A nanobody against a lumazine-binding protein

The target was a lumazine-binding protein from Weeksellaceae, or possibly one domain of it: MENKNANSITDYEAIINTMKTYTEGFRTGDTKIFNDVFTKDAVMYGYWNGHFVEGSIENLYASVKQAGAAPNIISHVSILDKTTTTALVRNEVEANATGDNFTEFHSLIKEGDVWKIVSKVFHKYDH

The starting binder was a nanobody of 125 residues: QVQLQESGGGLVQPGGSLRLSCAASGFTDGIKAMGWFRQAPGKEREFVAASLLFFPVTNYADSVKGRFTISTDNAKNTVYLQMNSLNSGDTAVYYCAASRSSRLLNLEPEDFDYWGQGTQVTVSS

A model of the two together, with the target as the first chain:
Amino acid sequence: MENKNANSITDYEAIINTMKTYTEGFRTGDTKIFNDVFTKDAVMYGYWNGHFVEGSIENLYASVKQAGAAPNIISHVSILDKTTTTALVRNEVEANATGDNFTEFHSLIKEGDVWKIVSKVFHKYDH
Amino acid sequence: QVQLQESGGGLVQPGGSLRLSCAASGFTDGIKAMGWFRQAPGKEREFVAASLLFFPVTNYADSVKGRFTISTDNAKNTVYLQMNSLNSGDTAVYYCAASRSSRLLNLEPEDFDYWGQGTQVTVSS
């Protein structure tokens, strides 16, 4: 049976709203915002200045708390694919708190009516 | 096997400063965090400060925030603890610790895999 529910506009908008809330956490430097967008055991992977970074998303929260707000941060979100319960997102980010730019890939899961990020995989560009 | 060697402890007057160093040697691949604990006589070993080696995250015990600064020299596999504005409550044996985990929210000794022998810091007038 094929139906529109797997591709409902409401789900697309909810995923985008999760990513907007994610960016707001960086803009304000308010790390409590991240509790609304990440699952408890979410993870982060990437290279930071040539070194492999891995582990709990809580390392992101700590780094944002130490770096402070990024009032000029901008982002662009593309939903690459989704199902009724899963999503893959590409996020372009410029001007975080340290002036760095990123391309990020996020995996999301739907929990009730809320989409949350389970993984962040990032590429940090050189200045 | 990883070996940790502390240096820089000693006797200092209240309000003074000391800088501790801890060099890691041996099979250091996979060490992701280094930090400091301390133990005063008759007390449990308590967390002081820690840093991820390859991501800009540090954490401090509330009792030392603003007075102590942790830093790293990854080329030398060395972590430092700059201790300023010392008071008698800072008297303890200071232990360097290292972890293969990048999670800094675990402030318990059991979350660290390798330990140094300790260096005595004594603050007395």

The site on the target had two parts. A helical stretch presented Glu58, Asn59, Leu60, Ala62, Ser63 and Gln66, while strands supplied Met44, Trp48, His51, Val53, Glu54 and Phe122. Residues were numbered sequentially along each chain, not by an antibody scheme.

Every structure and outcome here was a computed view of the interface, not a laboratory finding. Each mutant was compared with the incumbent, the best design up to that point. The first incumbent, the starting nanobody, could not be placed on the target with confidence.

The first swap was Leu105 to Lys in the binder's CDR3 loop, where the leucine had no assignable contacts. Compared with the incumbent, it produced looser predicted binding. The mutant also lacked a reliable pose, so no contact explained the loss.

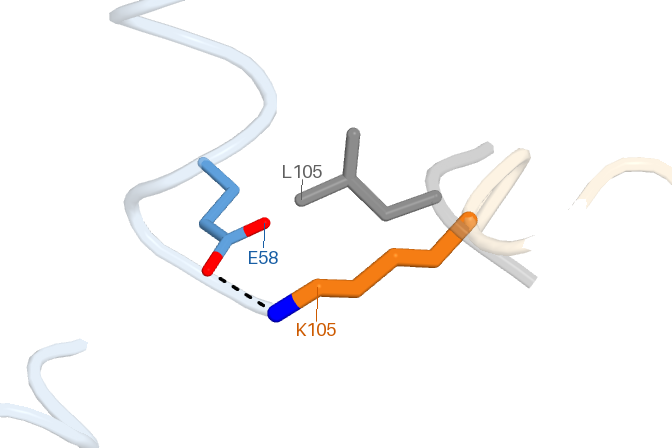
Binder Leu105 to Lys beside target Glu58, with the old side chain gray, the new one orange and target residues blue. Only one of the repeated predictions is pictured each time, with dashes for its possible hydrogen bonds; the text goes by what most predictions agree on, which may be fewer bonds.

The neighbouring Leu104, whose partners were equally uncertain, was changed to Pro. Set against the incumbent, this mutant was a weaker predicted binder. Its position remained unresolved. Proline may have restricted the loop unfavorably, but there was no dependable structure to show it.

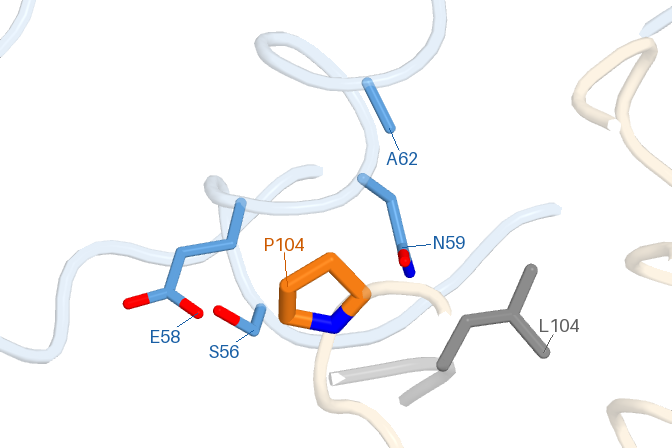
Binder Leu104 to Pro, with target Ser56, Glu58, Asn59 and Ala62.

Phe54 to Tyr and Val57 to Ala came together in CDR2, again at residues with no established contacts. Predicted affinity improved greatly, and both swaps were carried forward. A defined pose emerged, with Tyr54 against the target's His51. Ala57 lay against target Ala62 and Ser63, and its backbone hydrogen-bonded to Gln66. The smaller alanine may have let the loop approach the helix while tyrosine kept a ring for the histidine, but neither swap could be credited alone.

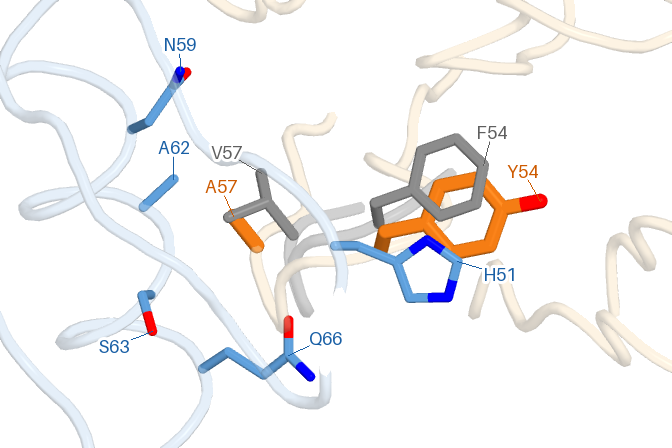
Binder Phe54 to Tyr and Val57 to Ala, with target His51, Ala62, Ser63 and Gln66.

Pro56 to Ile in CDR2 was paired with Leu105 to Val in CDR3. The proline had rested on the target's Trp48 and made a backbone hydrogen bond to Ser63, and the leucine had touched target Glu58. The pair produced much looser predicted binding. No trustworthy pose survived. Losing the proline ring could have altered the shape of CDR2, although this mutant did not separate the two effects.

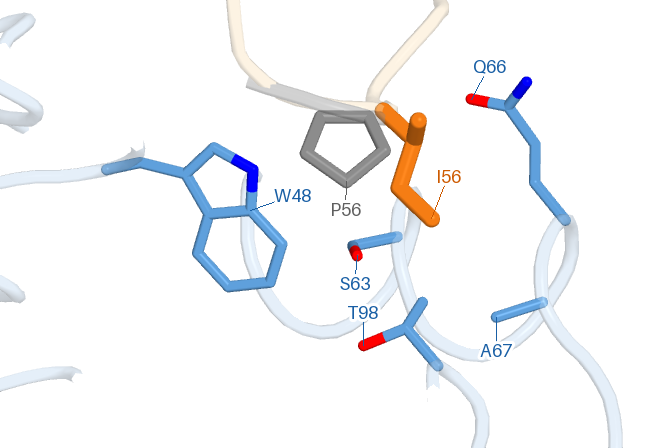
Binder Pro56 to Ile, with target Trp48, Ser63 and Gln66.

The next mutant combined Lys32 to Asn in CDR1 with Leu105 to His. The lysine had formed a salt bridge with the target's Glu54, while the leucine lay against Glu58. This mutant was modelled as a weaker binder than the incumbent. Asn32 only grazed target His51, whereas His105 contacted target Ser56 and Glu58 and hydrogen-bonded to Glu58 and Asn59. The new bonds may not have made up for the lost salt bridge, since polar groups must give up water to pair with each other.

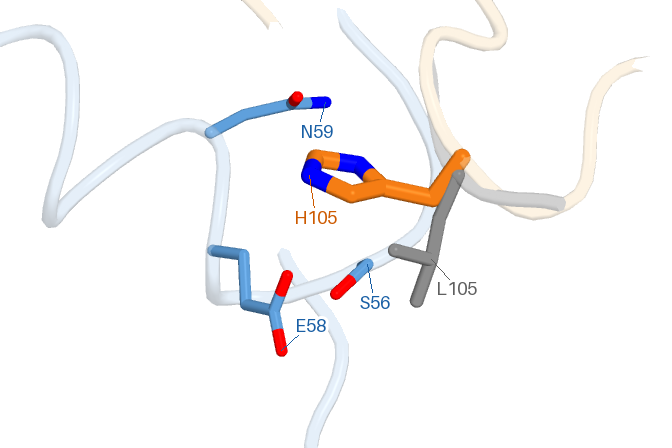
Binder Leu105 to His near target Ser56, Glu58 and Asn59, with the old binder laid onto the new pose.

Leu52 to Pro in CDR2 accompanied Leu104 to Val in CDR3. Leu52 had leaned on the target's Asn59, and Leu104 had brushed Asn59 and Ala62. Predicted affinity diminished. Pro52 scarcely reached Asn59 and Val104 made no consistent contact, suggesting that the shorter side chains together covered the helix less well.

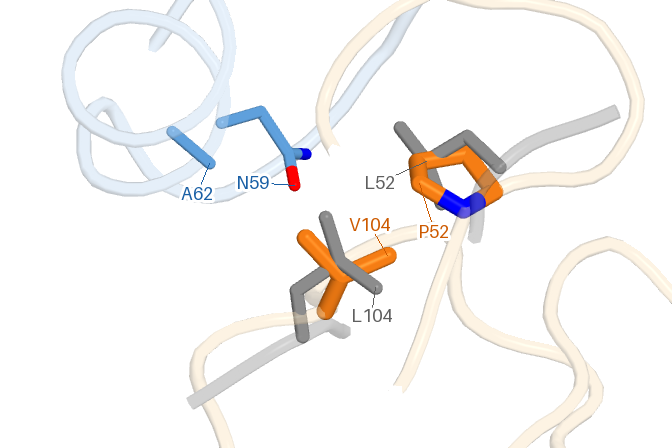
Binder Leu52 to Pro and Leu104 to Val, with target Asn59 and Ala62.

Phe55 to Ile changed a CDR2 residue that lay among the target's Met44, Trp48, Val53, Asn59 and Ser63. The swap produced far looser predicted binding. The nanobody could no longer be placed reliably. Isoleucine is also hydrophobic, so this largely nonpolar patch probably needed the reach and flat face of the ring.

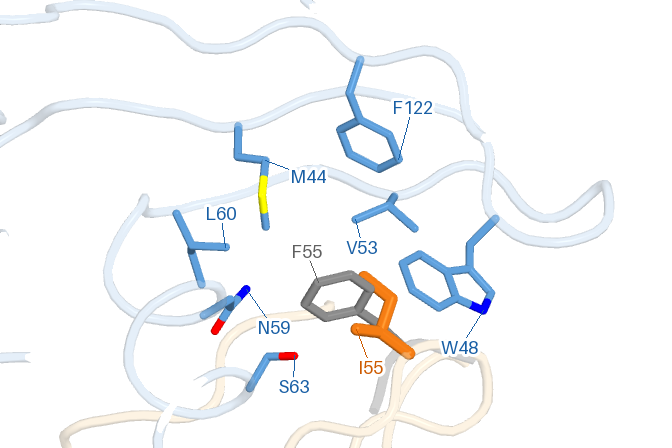
Binder Phe55 to Ile, with target residues including Met44, Trp48, Val53 and Phe122.

Leu105 to Val was then made alone, at the CDR3 contact with target Glu58. The mutant was a stronger predicted binder and became the incumbent. Valine touched the same glutamate, so the contacts did not explain the gain, though a compact side chain may have fitted more easily. The result pointed to Pro56 to Ile as the likely source of harm in the earlier pairing.

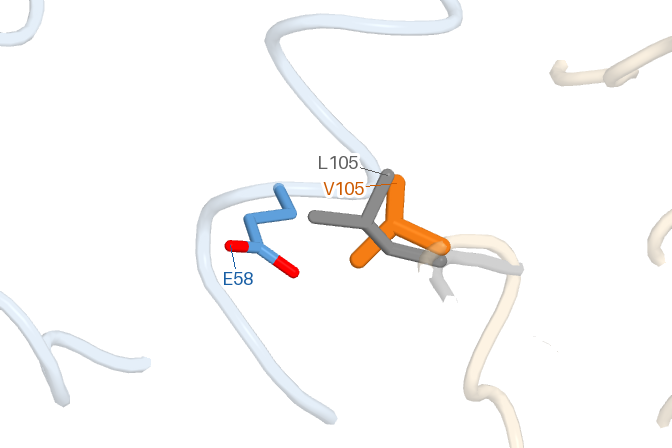
Binder Leu105 to Val, with target Glu58.

Tyr54 to Ser was combined with Thr58 to Tyr, both in CDR2. Tyr54 had lain against target His51, and Thr58 had hydrogen-bonded to target Gln66 through both backbone and side chain. Expected affinity fell sharply. With no credible pose, the cause was uncertain: the missing ring at 54, the added bulk at 58, or both.

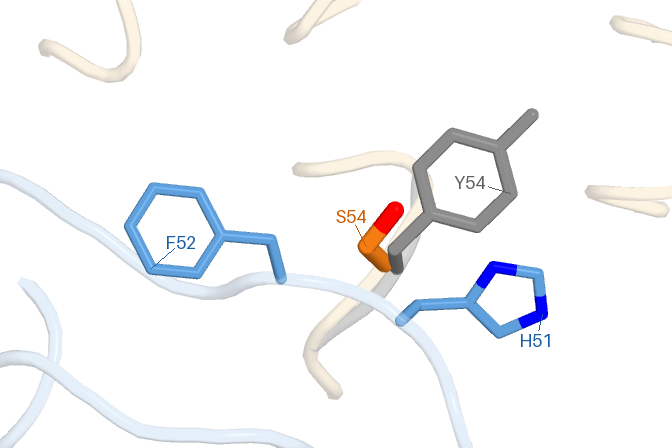
Binder Tyr54 to Ser, with target His51 and Phe52.

Phe55 to Gln put an amide in place of the ring that now contacted the target's Met44, Trp48, Val53 and Ser63. It produced much looser computed binding than the incumbent. The pose again became undefined. A flexible polar side chain was presumably a poor match for this patch, and the two swaps at 55 together argued for an aromatic residue.

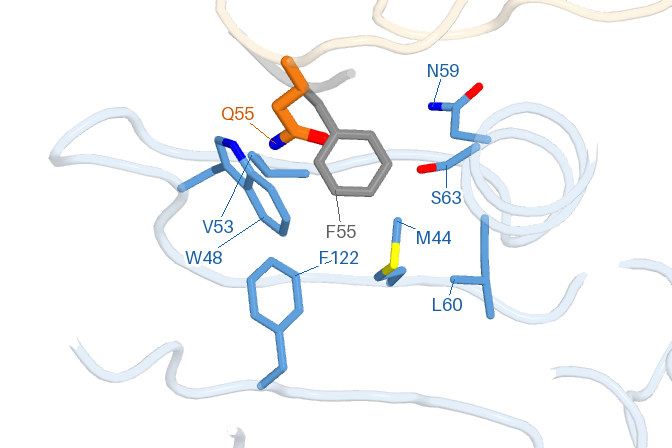
Binder Phe55 to Gln, laid onto the earlier design's pose, with target Met44, Trp48, Val53 and Ser63.

Pro56 to Leu replaced the residue that met target Trp48 with its ring and Ser63 with its backbone. This mutant was a far weaker predicted binder and had no dependable placement. As a single swap, it showed that changing the proline could suffice to disrupt the modelled complex, perhaps through added bulk or a less constrained backbone.

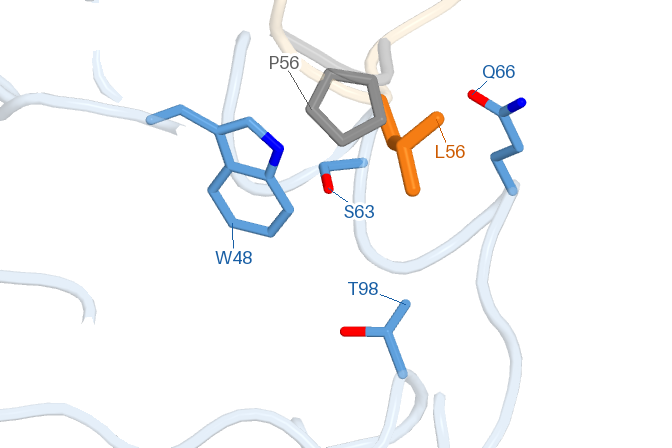
Binder Pro56 to Leu, with target Trp48, Ser63, Gln66 and Thr98.

Tyr54 to Gln changed the binder's partner for target His51. Predicted affinity diminished relative to the incumbent. Gln54 still touched the histidine and even gained a hydrogen bond to it. A broad, rigid ring apparently served better here than a polar bond from a flexible side chain.

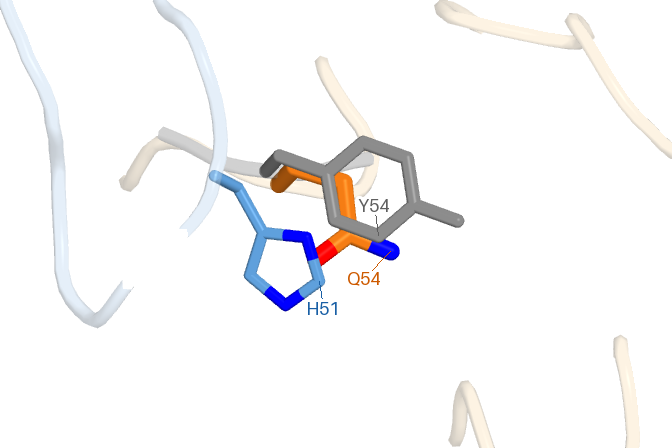
Binder Tyr54 to Gln, with target His51.

Thr58 to Ser in CDR2 came with Arg103 to Lys in CDR3. The threonine had hydrogen-bonded to target Gln66, while the arginine had no lasting contact with the target. The pair produced tighter predicted binding, and both swaps entered the incumbent. Ser58 kept the backbone and side-chain bonds to Gln66, and Lys103 likewise found no steady partner. These unchanged contacts revealed neither the reason for the gain nor which swap supplied it.

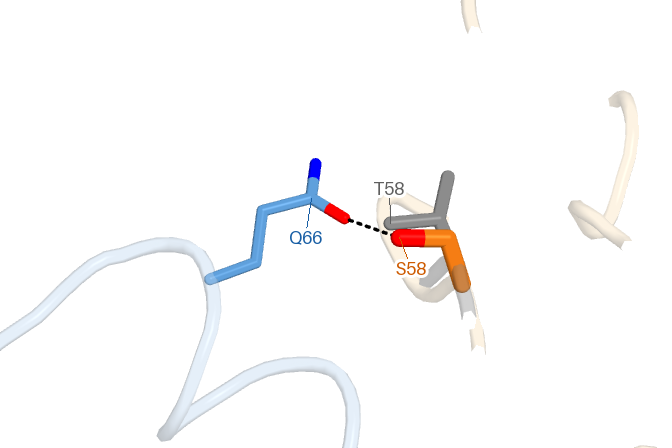
Binder Thr58 to Ser, with target Gln66.

Tyr54 to Gly and Ser58 to Ala altered the residues that met the target's His51 and Gln66, respectively. Set against the incumbent, the mutant was a weaker predicted binder. Gly54 made only glancing contact with target Trp48 and His51, and Ala58 kept just the backbone bond to Gln66. Loss of either the ring or the serine hydroxyl could have been responsible.

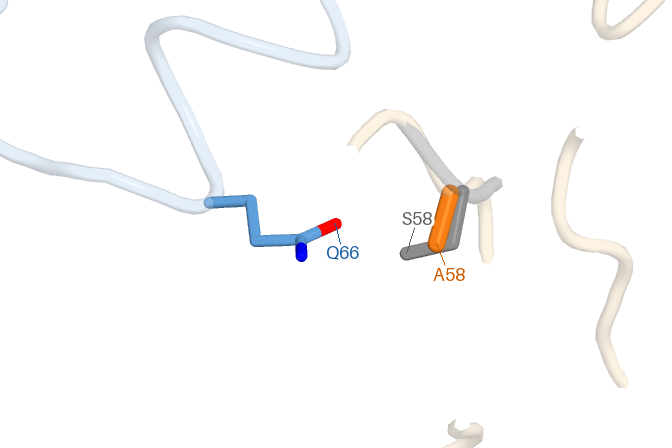
Binder Ser58 to Ala, with target Gln66.

Pro56 to Ala put a methyl group where the proline had adjoined target Trp48 and bonded to Ser63. Predicted affinity declined, though less steeply than it had with leucine. Ala56 preserved the backbone bond but lost the contact with Trp48. This suggested that the proline ring contributed packing or rigidity, and that a small replacement was easier to accommodate than a large one.

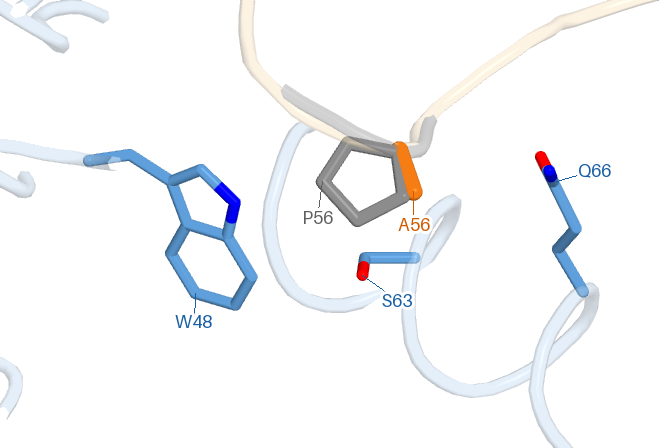
Binder Pro56 to Ala, with target Trp48, Ser63 and Gln66.

Tyr54 to Ser was paired with Pro56 to Met, changing one residue that touched target His51 and another that engaged Trp48 and Ser63. The swaps produced far looser predicted binding. Ser54 still touched His51, and Met56 kept the backbone bond to Ser63 but lay against target Thr98 instead of Trp48. The loss of both rings probably mattered, as the single swaps at these positions had suggested, although their shares could not be separated.

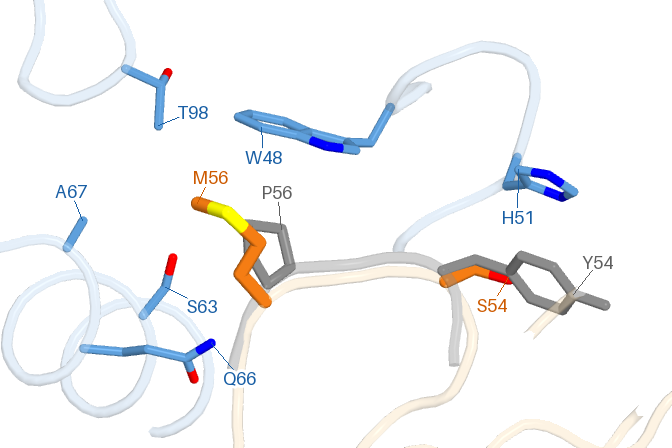
Binder Tyr54 to Ser and Pro56 to Met, with target Trp48, His51, Ser63 and Thr98.

The best design overall carried Phe54 to Tyr, Val57 to Ala, Thr58 to Ser, Arg103 to Lys and Leu105 to Val. It was predicted to bind far better than the starting nanobody, although confidence in its interface was only moderate.

Its sequence was: QVQLQESGGGLVQPGGSLRLSCAASGFTDGIKAMGWFRQAPGKEREFVAASLLYFPASNYADSVKGRFTISTDNAKNTVYLQMNSLNSGDTAVYYCAASRSSKLVNLEPEDFDYWGQGTQVTVSS

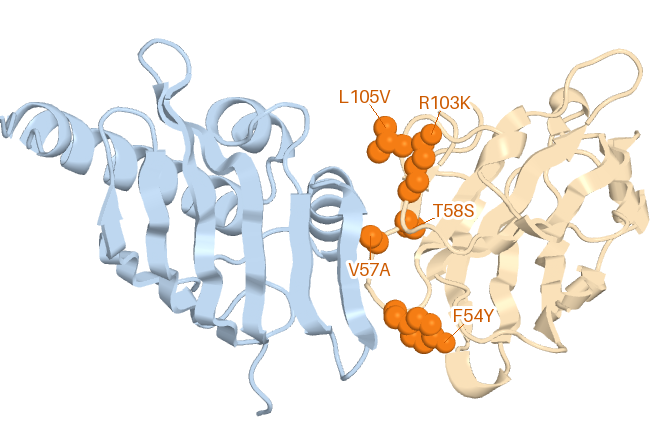
The whole final complex, with the target pale blue, the binder pale orange and the side chains that differ from the start as orange spheres.

The predictions favored a binder that engaged this target chiefly through CDR2. They preferred Phe55 on the patch formed by target Met44, Trp48 and Val53, flanked by an aromatic Tyr54 against target His51 and a rigid Pro56 against Trp48. Along the target's helix, the favored design used small residues, with Ala57 against Ala62 and Ser63, and Ser58 offering a hydroxyl to Gln66, though neither was tested alone. Around this core, binder Lys32 paired with target Glu54, Leu52 rested on target Asn59, and a compact, nonpolar Val105 met target Glu58. Binder Ser102, which was never varied, hydrogen-bonded to target Glu54 and Asn59.

The predictions weighed most heavily against removing the ring at binder position 55 or placing a large side chain at 56, and they also disfavored every mutant without an aromatic residue at 54. Neither mutant that gained hydrogen bonds at the expense of a ring or a salt bridge improved predicted binding.